The target here is a DUF4325 domain-containing protein from the bacterium Anaerostipes hadrus, and the binder is a nanobody, a single antibody domain of 119 residues. Both the structures and the changes in binding described below are computed, by a model that scores predicted interfaces; none of it is measured.

Target sequence: MMIQLKSFTKDAASRTKGLQLKTKLEHAIKEERNISVDFDGIDKFASPFFNNSFSALGIQYGFGTIEKIELLNISDNGKLVFDSSIENAKFLTMVKKSPLPL
Starting nanobody sequence: EVQLVESGGGLVQPGGSLRLSCAASGFTDDNAIMSWVRQAPGKGLEWVSYIFELTGFTNYADSVKGRFTISRDNSKNTLYLQMNSLRAEDTASYYCARVSMDDLYNIVWGQGTLVTVSS

Predicted structure:
Amino acid sequence: MMIQLKSFTKDAASRTKGLQLKTKLEHAIKEERNISVDFDGIDKFASPFFNNSFSALGIQYGFGTIEKIELLNISDNGKLVFDSSIENAKFLTMVKKSPLPL
Amino acid sequence: EVQLVESGGGLVQPGGSLRLSCAASGFTDDNAIMSWVRQAPGKGLEWVSYIFELTGFTNYADSVKGRFTISRDNSKNTLYLQMNSLRAEDTASYYCARVSMDDLYNIVWGQGTLVTVSS
């Protein structure tokens, strides 16, 4: 299964487009195990896109499922934004054994 | 001005029940994760349960599954935690937390409400 981002968005930067990708990925996860996302033609990246797609699904279904998704043609900057989104989402689900200052 | 205010804590006997509330105000978006997090005396934080505001999807820590239920009343902007079959090890300060899906590293915390489970 390949999802071409350029078929429905000009960038990987907004909440709205992130939620659209989330819907496509969720459908594909339920039907298939081999998913790729093609970033060809996408030059702008921001965390709300990844937070509302890959990271939201990681929180819902576990990050093991999300890590199996192949990212094609993503720039170095896009990969950094993706990785940061995933790390933040993992941290939210893994808080343990540290007192918080109040 | 954003704010989370917890209530409903108190002293309860083992096997008893409590319902915690978290009133949310000042938030301008509806796309966040709301959570209950607890801290037992002298221990670190433990995530108890999550709910996604948009979809209502929920999850629970293994230690509370089957006993605790998270829910949200969208019309009142209020998060709940129904706690049944309480045990001594559930004794903790319970915190409400909210994080927007637009900014996952900015967590807003409430002040907490104390739950004591003791005979």

Residues are numbered sequentially along each chain as shown, not by an antibody numbering scheme.

In the starting design, all three binding loops (CDR1, CDR2 and CDR3) face a surface built mostly from target helices. In CDR1, the binder's Asn31 rests against the target's Arg15 and hydrogen-bonds to its Asn52. In CDR2, Tyr50 lies on the target's Thr93, Phe52 covers Ala56, Ile59 and Gln60, Leu54 meets Leu19, and Phe57 also touches Gln60. CDR3 supplies the center: Val99 and Ile107 press on the target's Leu92, Leu104 fits among Asn51, Asn88, Ala89 and Leu92, and Tyr105 sits on Asn88. Met101 packs against Asn51 and Ala56, while its backbone hydrogen-bonds to Asn51 and Asn52. At the edge, the framework residue Trp109 leans on the target's Leu100.

## Mutant 1: Val99Thr

Q: Val99, in CDR3, is small and greasy. Thr has nearly the same size but carries a hydroxyl group. What does the substitution Val99Thr do?

A: It is predicted to be neutral, so the best design so far keeps Val99. Val99 packs on the target's Leu92, and Thr99 does the same. Elsewhere, the binder's Tyr105 loses its contact with Asn88. The similar size of the two side chains probably explains why so little changes.

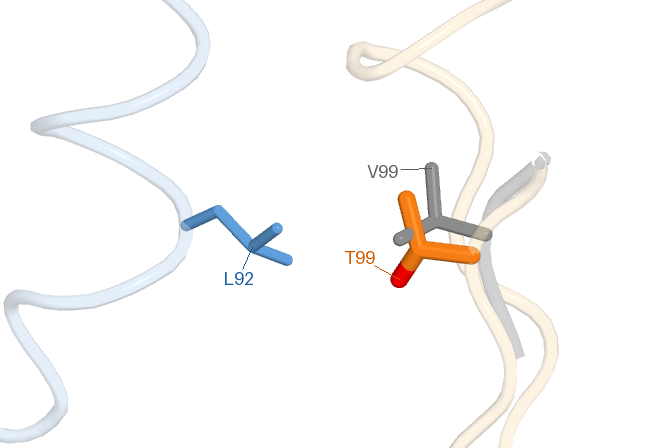
Close-up of Val99Thr, with the old side chain in gray, the new one in orange and the target's Leu92 in blue. The close-ups each come from a single predicted structure, whose polar contacts are dashed; the text counts only contacts that most of the models share.

## Mutant 2: Leu54Ile

Q: Leu54 sits in CDR2. Ile has the same number of carbons, branched at a different point. Does Leu54Ile matter?

A: The predicted effect is negative, and Leu54 stays. Leu54 packs on the target's Leu19; Ile54 loses that contact and only grazes Arg15. Nearby, the binder's Phe52 also lets go of the target's Ala56. Greasiness is essentially unchanged, so the shape of the side chain is the likelier cause.

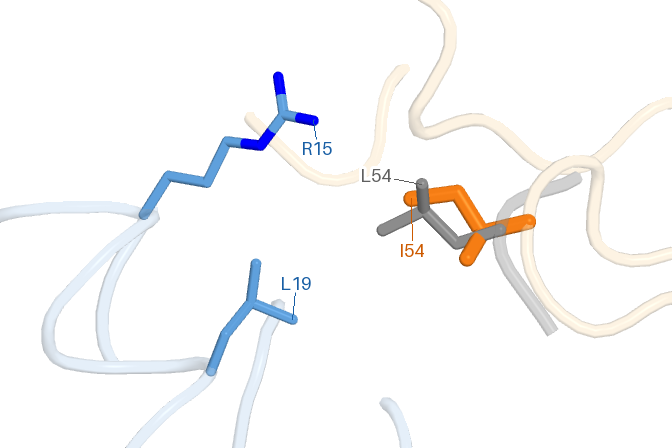
Close-up of Leu54Ile, with the target's Arg15 and Leu19.

## Mutant 3: Tyr50Ser, Met101Tyr, Tyr105Leu

Q: Three substitutions arrive together. Tyr50Ser trims an aromatic side chain in CDR2, Met101Tyr puts one into the middle of CDR3, and Tyr105Leu swaps one for a smaller greasy side chain. How does the combination fare?

A: It comes out far behind in the prediction, and none of the three is kept. In the best design so far, Tyr50 packs on the target's Thr93, Met101 on Asn51 and Ala56, and Tyr105 on Asn88. For the mutant, the model finds no placement it can trust, so there are no new contacts to compare. The loss belongs to the trio, and nothing here says which member causes it.

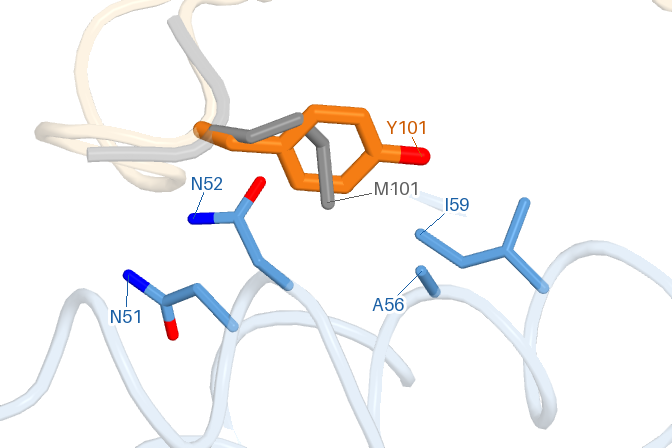
Close-up of Met101Tyr, with the target's Asn51, Asn52, Ala56 and Ile59.

## Mutant 4: Met101Phe

Q: Now position 101 changes alone. Met is long and flexible, while Phe is a rigid aromatic ring. What happens with Met101Phe?

A: This mutant is inferior by the score, and Met101 remains. Phe101 still packs on the target's Asn51 and Ala56 and adds Ile59. Its backbone keeps the hydrogen bond to Asn51 but loses the one to Asn52. Two neighbors in the binder also suffer: Asn31 no longer packs on Arg15, nor Tyr50 on Thr93. A bulky, rigid ring may fit here only at its neighbors' expense.

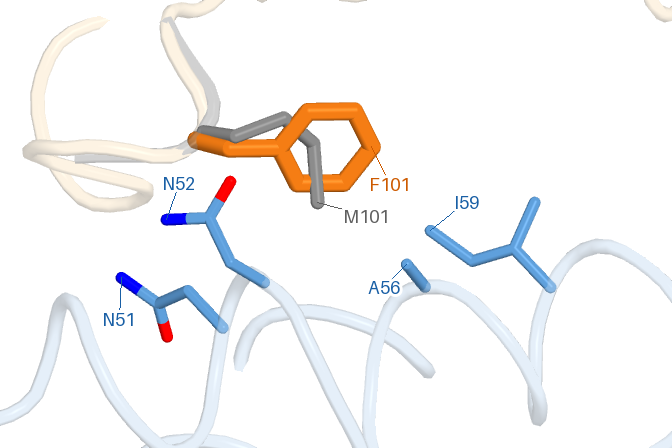
Close-up of Met101Phe, with the target's Asn51, Asn52, Ala56 and Ile59.

## Mutant 5: Phe52His, Leu54Val, Ile107Asp

Q: Phe52His and Leu54Val alter CDR2, while Ile107Asp places a negative charge near the end of CDR3. Can the interface absorb all three?

A: By a wide margin, the set is predicted to be deleterious, and it is dropped. The three original side chains cover greasy parts of the target: Phe52 on Ala56 and Ile59 (and on Gln60), Leu54 on Leu19, Ile107 on Leu92. With the substitutions in place, the model offers no reliable arrangement of the complex. Putting polar His and charged Asp where greasy side chains sat is a plausible reason, though the three effects cannot be separated.

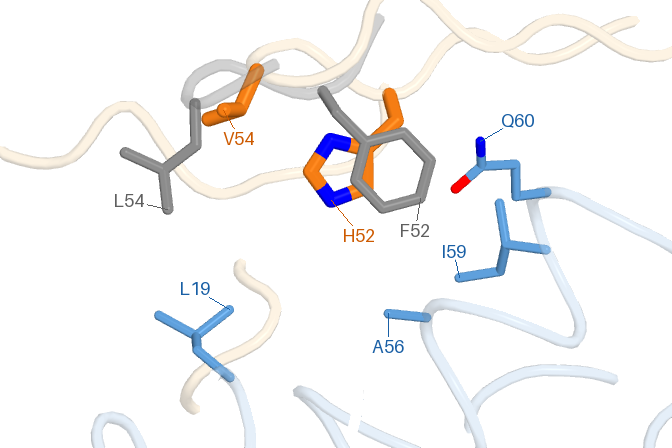
Close-up of Phe52His and Leu54Val, with the target's Leu19, Ala56, Ile59 and Gln60.

## Mutant 6: Asp102Lys

Q: Asp102, in CDR3, is negatively charged. Asp102Lys makes the position positive. What follows?

A: The predicted effect is strongly negative, and Asp102 is retained. In the best design so far, Asp102 has only light contact with the target's Arg15, Ser47, Pro48, Asn51 and Asn52. With Lys102, the predicted complex is no longer trustworthy. Arg15 is positively charged, so a likely reason is that Lys replaces attraction with repulsion.

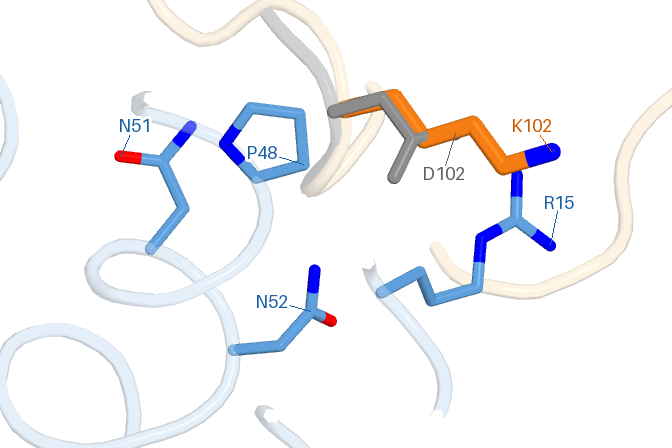
Close-up of Asp102Lys, the new side chain laid onto the earlier design's pose, with the target's Arg15, Pro48, Asn51 and Asn52.

## Mutant 7: Tyr105Leu

Q: Tyr105Leu, seen earlier as one of three, is now tried alone. What does it do in CDR3 by itself?

A: It is predicted to be beneficial, and Leu105 is carried forward. Tyr105 packs on the target's Asn88, and so does Leu105. The only other listed change is a loss, as the binder's Tyr50 leaves Thr93. The contacts therefore do not explain the gain.

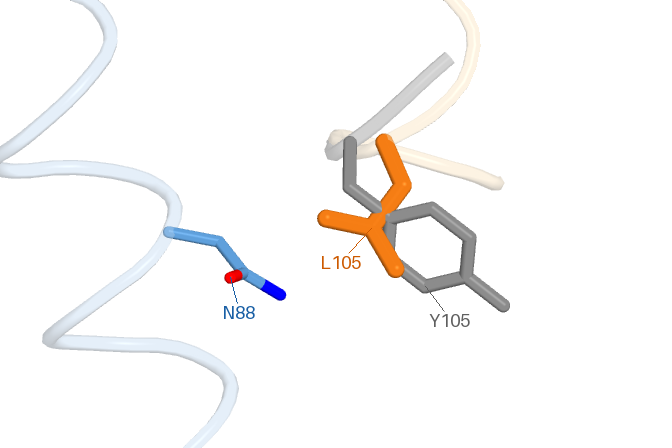
Close-up of Tyr105Leu, with the target's Asn88.

## Mutant 8: Thr55Ser, Leu104Phe

Q: Thr55Ser is a small trim in CDR2, at a residue with no steady contact to the target. Leu104Phe puts an aromatic ring into the center of CDR3. Where does the pair land?

A: The pair comes out ahead in the prediction, so Ser55 and Phe104 both join Leu105. Leu104 packs on the target's Asn51, Asn88, Ala89 and Leu92; Phe104 keeps all of these and also reaches the target's Ser55. The binder's own Ser55 still has no steady contact. Met101 gains packing on Asn52, while Leu54 loses Leu19. The larger ring filling more of the site is a reasonable explanation, but the two substitutions were not tested apart.

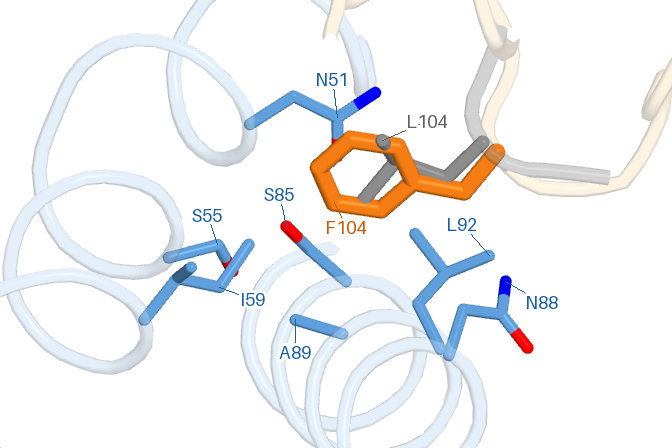
Close-up of Leu104Phe, with the target's Asn51, Ser55, Ile59, Ser85, Asn88, Ala89 and Leu92.

## Mutant 9: Phe57Leu, Phe104Met, Leu105Arg

Q: Phe57Leu and Phe104Met replace aromatic rings with flexible greasy chains, and Leu105Arg introduces a positive charge. Does the interface hold its rank?

A: No; this mutant is far inferior by the score, and all three positions stay as they were. Leu57 still packs on the target's Gln60, as Phe57 does. Met104 keeps Asn51, Ala89 and Leu92 but gives up Ser55 and Asn88. Position 105 only skims Asn88 both before and after. The lost reach at 104 may contribute, yet the share of each substitution is unknown.

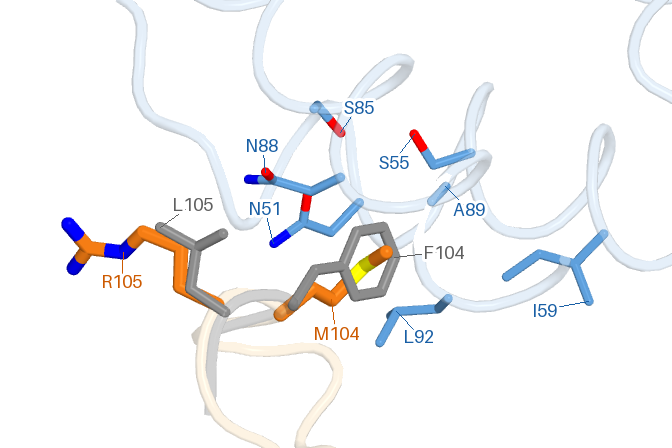
Close-up of Phe104Met and Leu105Arg, with the target's Asn51, Ser55, Ile59, Ser85, Asn88, Ala89 and Leu92.

## Mutant 10: Asn31Gly, Phe57Tyr

Q: Asn31Gly removes a whole side chain from CDR1. Phe57Tyr adds a hydroxyl to a ring in CDR2. How do they balance?

A: Together they are predicted to be strongly deleterious, and neither is adopted. Asn31 packs on the target's Arg15 and hydrogen-bonds to Asn52; Gly31 has no steady contact. Tyr57 still packs on Gln60, and its side chain gains a hydrogen bond to that residue's backbone. The new bond evidently does not rescue the pair, but which substitution does the damage is left open.

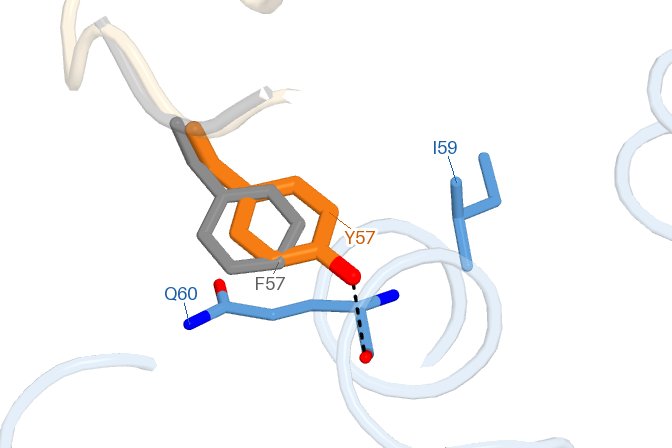
Close-up of Phe57Tyr, with the target's Ile59 and Gln60.

## Mutant 11: Leu54Phe, Asp102Tyr

Q: Leu54Phe enlarges a greasy residue in CDR2, and Asp102Tyr trades a charge for an aromatic ring in CDR3. Is this a good exchange?

A: The prediction places it far behind the best design so far, which keeps Leu54 and Asp102. Phe54 adds only a light touch on the target's Arg15 to the one on Leu19. Tyr102 packs on Pro48, and its backbone hydrogen-bonds to Asn51; the binder's Trp109 also gains the target's Leu102. So contacts are gained while the rank falls. Losing the negative charge near Arg15 could be part of the reason, though the substitutions came as a pair.

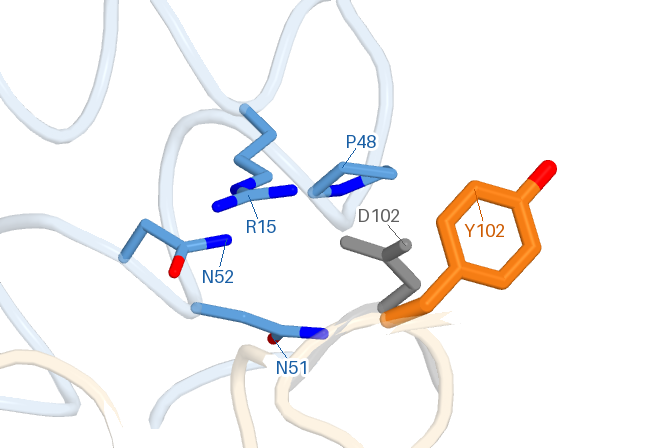
Close-up of Asp102Tyr, with the target's Arg15, Pro48, Asn51 and Asn52.

## Mutant 12: Asn31Gly

Q: Asn31Gly returns without a partner. What does it do alone?

A: On its own, the substitution has a large negative predicted effect, and Asn31 stays. The contacts with the target's Arg15 and Asn52 vanish, and nothing replaces them. Gly has no side chain to offer, which fits the result. This substitution alone is enough for a large drop, although the separate effect of Phe57Tyr remains unknown.

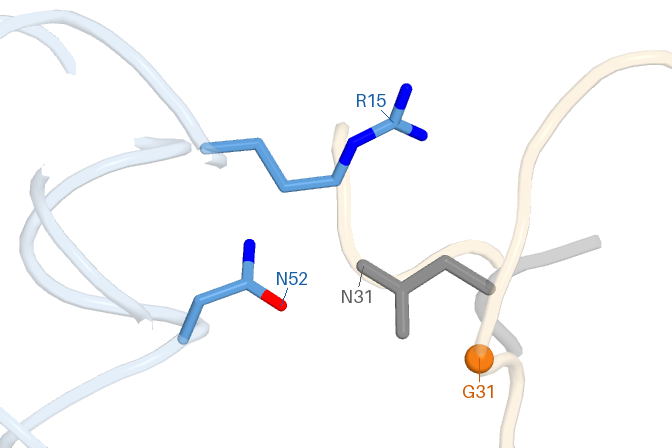
Close-up of Asn31Gly, with the target's Arg15 and Asn52.

## Mutant 13: Phe52Leu, Ser100Asp, Ile107Val

Q: Phe52Leu and Ile107Val shrink two greasy side chains, and Ser100Asp adds a negative charge in CDR3 at a residue with no steady contact. What is the net result?

A: The trio is superior by the score, and Leu52, Asp100 and Val107 are all carried forward. Taken singly, the direct contacts shrink: Phe52 packs on the target's Ala56 and Ile59, Leu52 on Ile59 only, and Val107 trades Leu92 for a faint touch on Pro101. Asp100 still reaches nothing steadily. Other binder residues settle in, however: Tyr50 regains Thr93, and Asp102 now packs on Arg15 and Pro48, while Met101 loses Asn52. The smaller side chains may let the neighbors sit closer, but no single substitution can be credited.

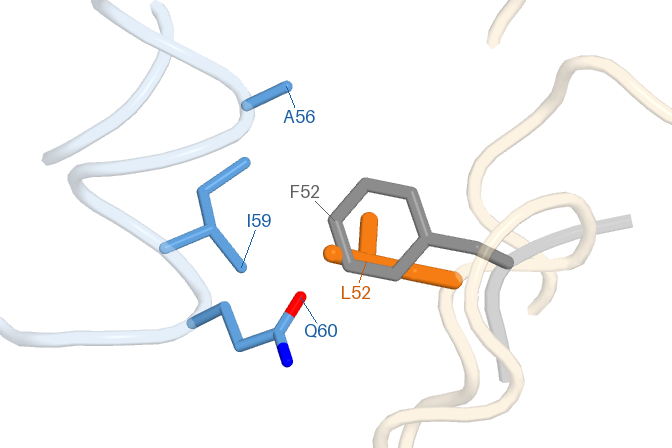
Close-up of Phe52Leu, with the target's Ala56, Ile59 and Gln60.

## Mutant 14: Leu52Ile, Asp100Glu

Q: Both substitutions look mild. Leu52Ile moves a branch point, and Asp100Glu lengthens an acidic side chain. Do they pass unnoticed?

A: Far from it: the predicted effect is negative and large, and both are rejected. Yet Ile52 packs on the target's Ile59 just as Leu52 does, and position 100 has no steady contact either way. The contacts leave the result unexplained.

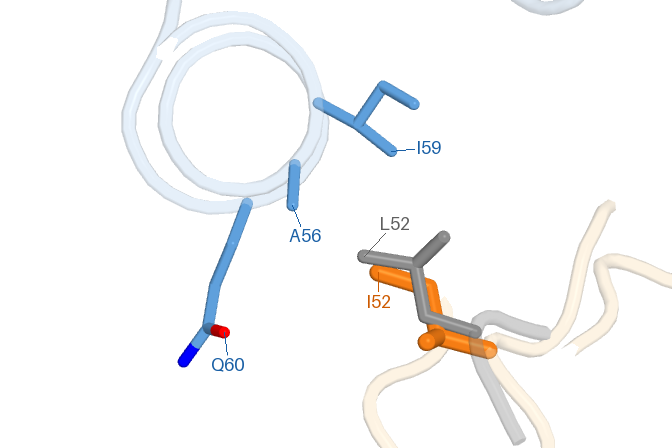
Close-up of Leu52Ile, with the target's Ala56, Ile59 and Gln60.

## Mutant 15: Asp29Met, Val99Glu

Q: Asp29Met takes a negative charge out of CDR1, and Val99Glu puts one into CDR3. Does it matter where the charge sits?

A: The mutant falls far behind in the prediction, and Asp29 and Val99 remain. Asp29 forms a salt bridge with the target's Arg15, and Val99 packs on greasy Leu92. Once both change, the model has no dependable pose to show. Losing a charge partner for Arg15 while setting a charge against Leu92 is a likely double cost, but the two are not separated.

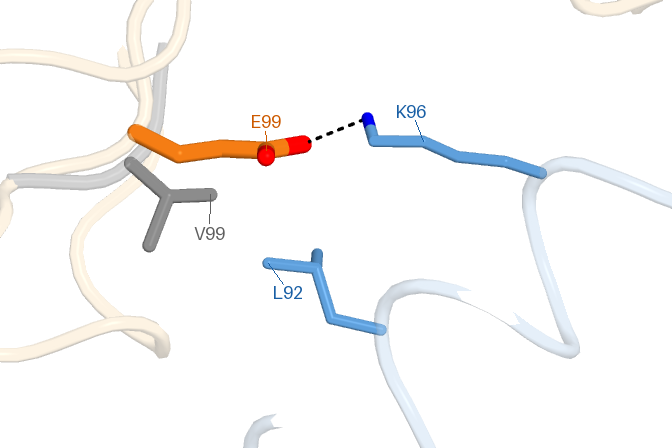
Close-up of Val99Glu, with the target's Leu92 and Lys96.

## Mutant 16: Leu54Gln, Asp102Leu

Q: Leu54Gln makes a greasy CDR2 position polar, and Asp102Leu makes an acidic CDR3 position greasy. Can the two swap characters?

A: This exchange is predicted to be highly deleterious, and it is not kept. Leu54 packs on the target's Leu19, whereas Gln54 only brushes Leu19 and Lys22. Leu102 still packs on Arg15 and Pro48 but loses the salt bridge to Arg15 and the hydrogen bond to Asn52. A new backbone hydrogen bond from Met101 to Asn52 does not make up for this. The lost charge pairing is a probable factor, with the pair again tested only together.

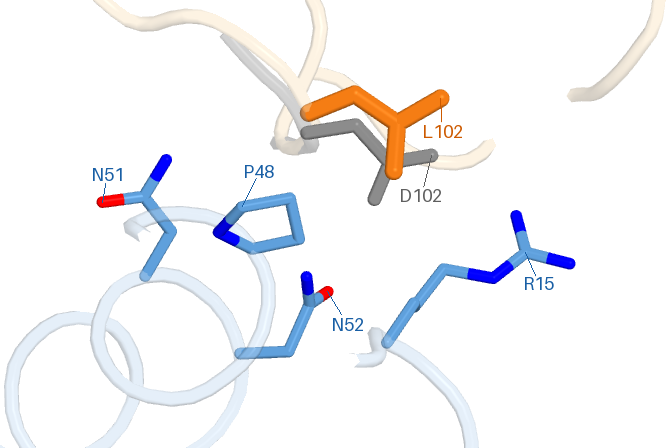
Close-up of Asp102Leu, with the target's Arg15, Pro48, Asn51 and Asn52.

## The overall best

The best design overall is the one from mutant 13. It differs from the start by Phe52Leu, Thr55Ser, Ser100Asp, Leu104Phe, Tyr105Leu and Ile107Val, and it is predicted to be far superior to it.

Final nanobody sequence: EVQLVESGGGLVQPGGSLRLSCAASGFTDDNAIMSWVRQAPGKGLEWVSYILELSGFTNYADSVKGRFTISRDNSKNTLYLQMNSLRAEDTASYYCARVDMDDFLNVVWGQGTLVTVSS

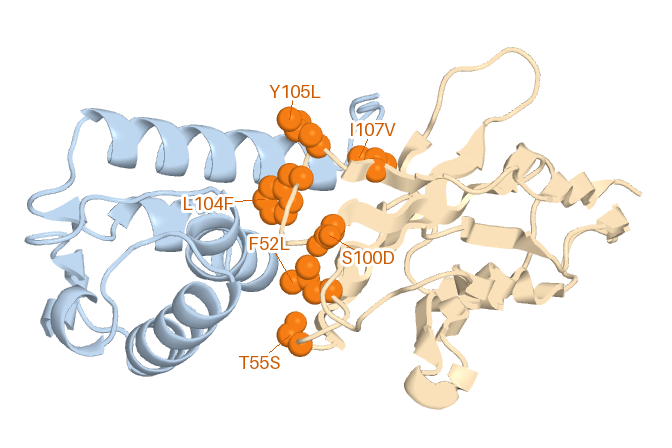
The whole final complex, with the target in pale blue, the binder in pale orange, and the side chains that differ from the start as orange spheres.

## What this target wants from a binder

The predictions favor negative charge around the target's Arg15. Asp102 is the best-supported case: Lys there is strongly unfavorable alone, and Tyr and Leu each appear only in failing pairs. Asp29 also bridges to Arg15, but it was tested only alongside Val99Glu. Next to them, Asn31 should keep its side chain, since Gly alone costs a great deal.

The greasy patches ask for well-shaped greasy side chains. Leu suits position 54 facing Leu19, and Ile alone is worse. Met suits position 101 near Asn51 and Ala56, where Phe alone is worse. Against Leu92, position 99 accepts Val or, in the starting design, Thr; Glu appears only in a failing pair. Phe104 fills the center in the best design, although its gain came together with Thr55Ser.

Leu105 is favored on its own evidence, even though contacts do not say why. Leu52 and Val107 belong to a successful trio, so their individual worth is uncertain. Phe57 covers Gln60, and its replacements were never tested alone.

What to avoid, by these predictions, is positive charge at 102, an empty position 31, and extra bulk at 101. Polar or charged side chains over the greasy patches are also a poor bet, though that evidence comes from combinations. A new contact is no guarantee of a better rank, and a mild-looking substitution is no guarantee of safety.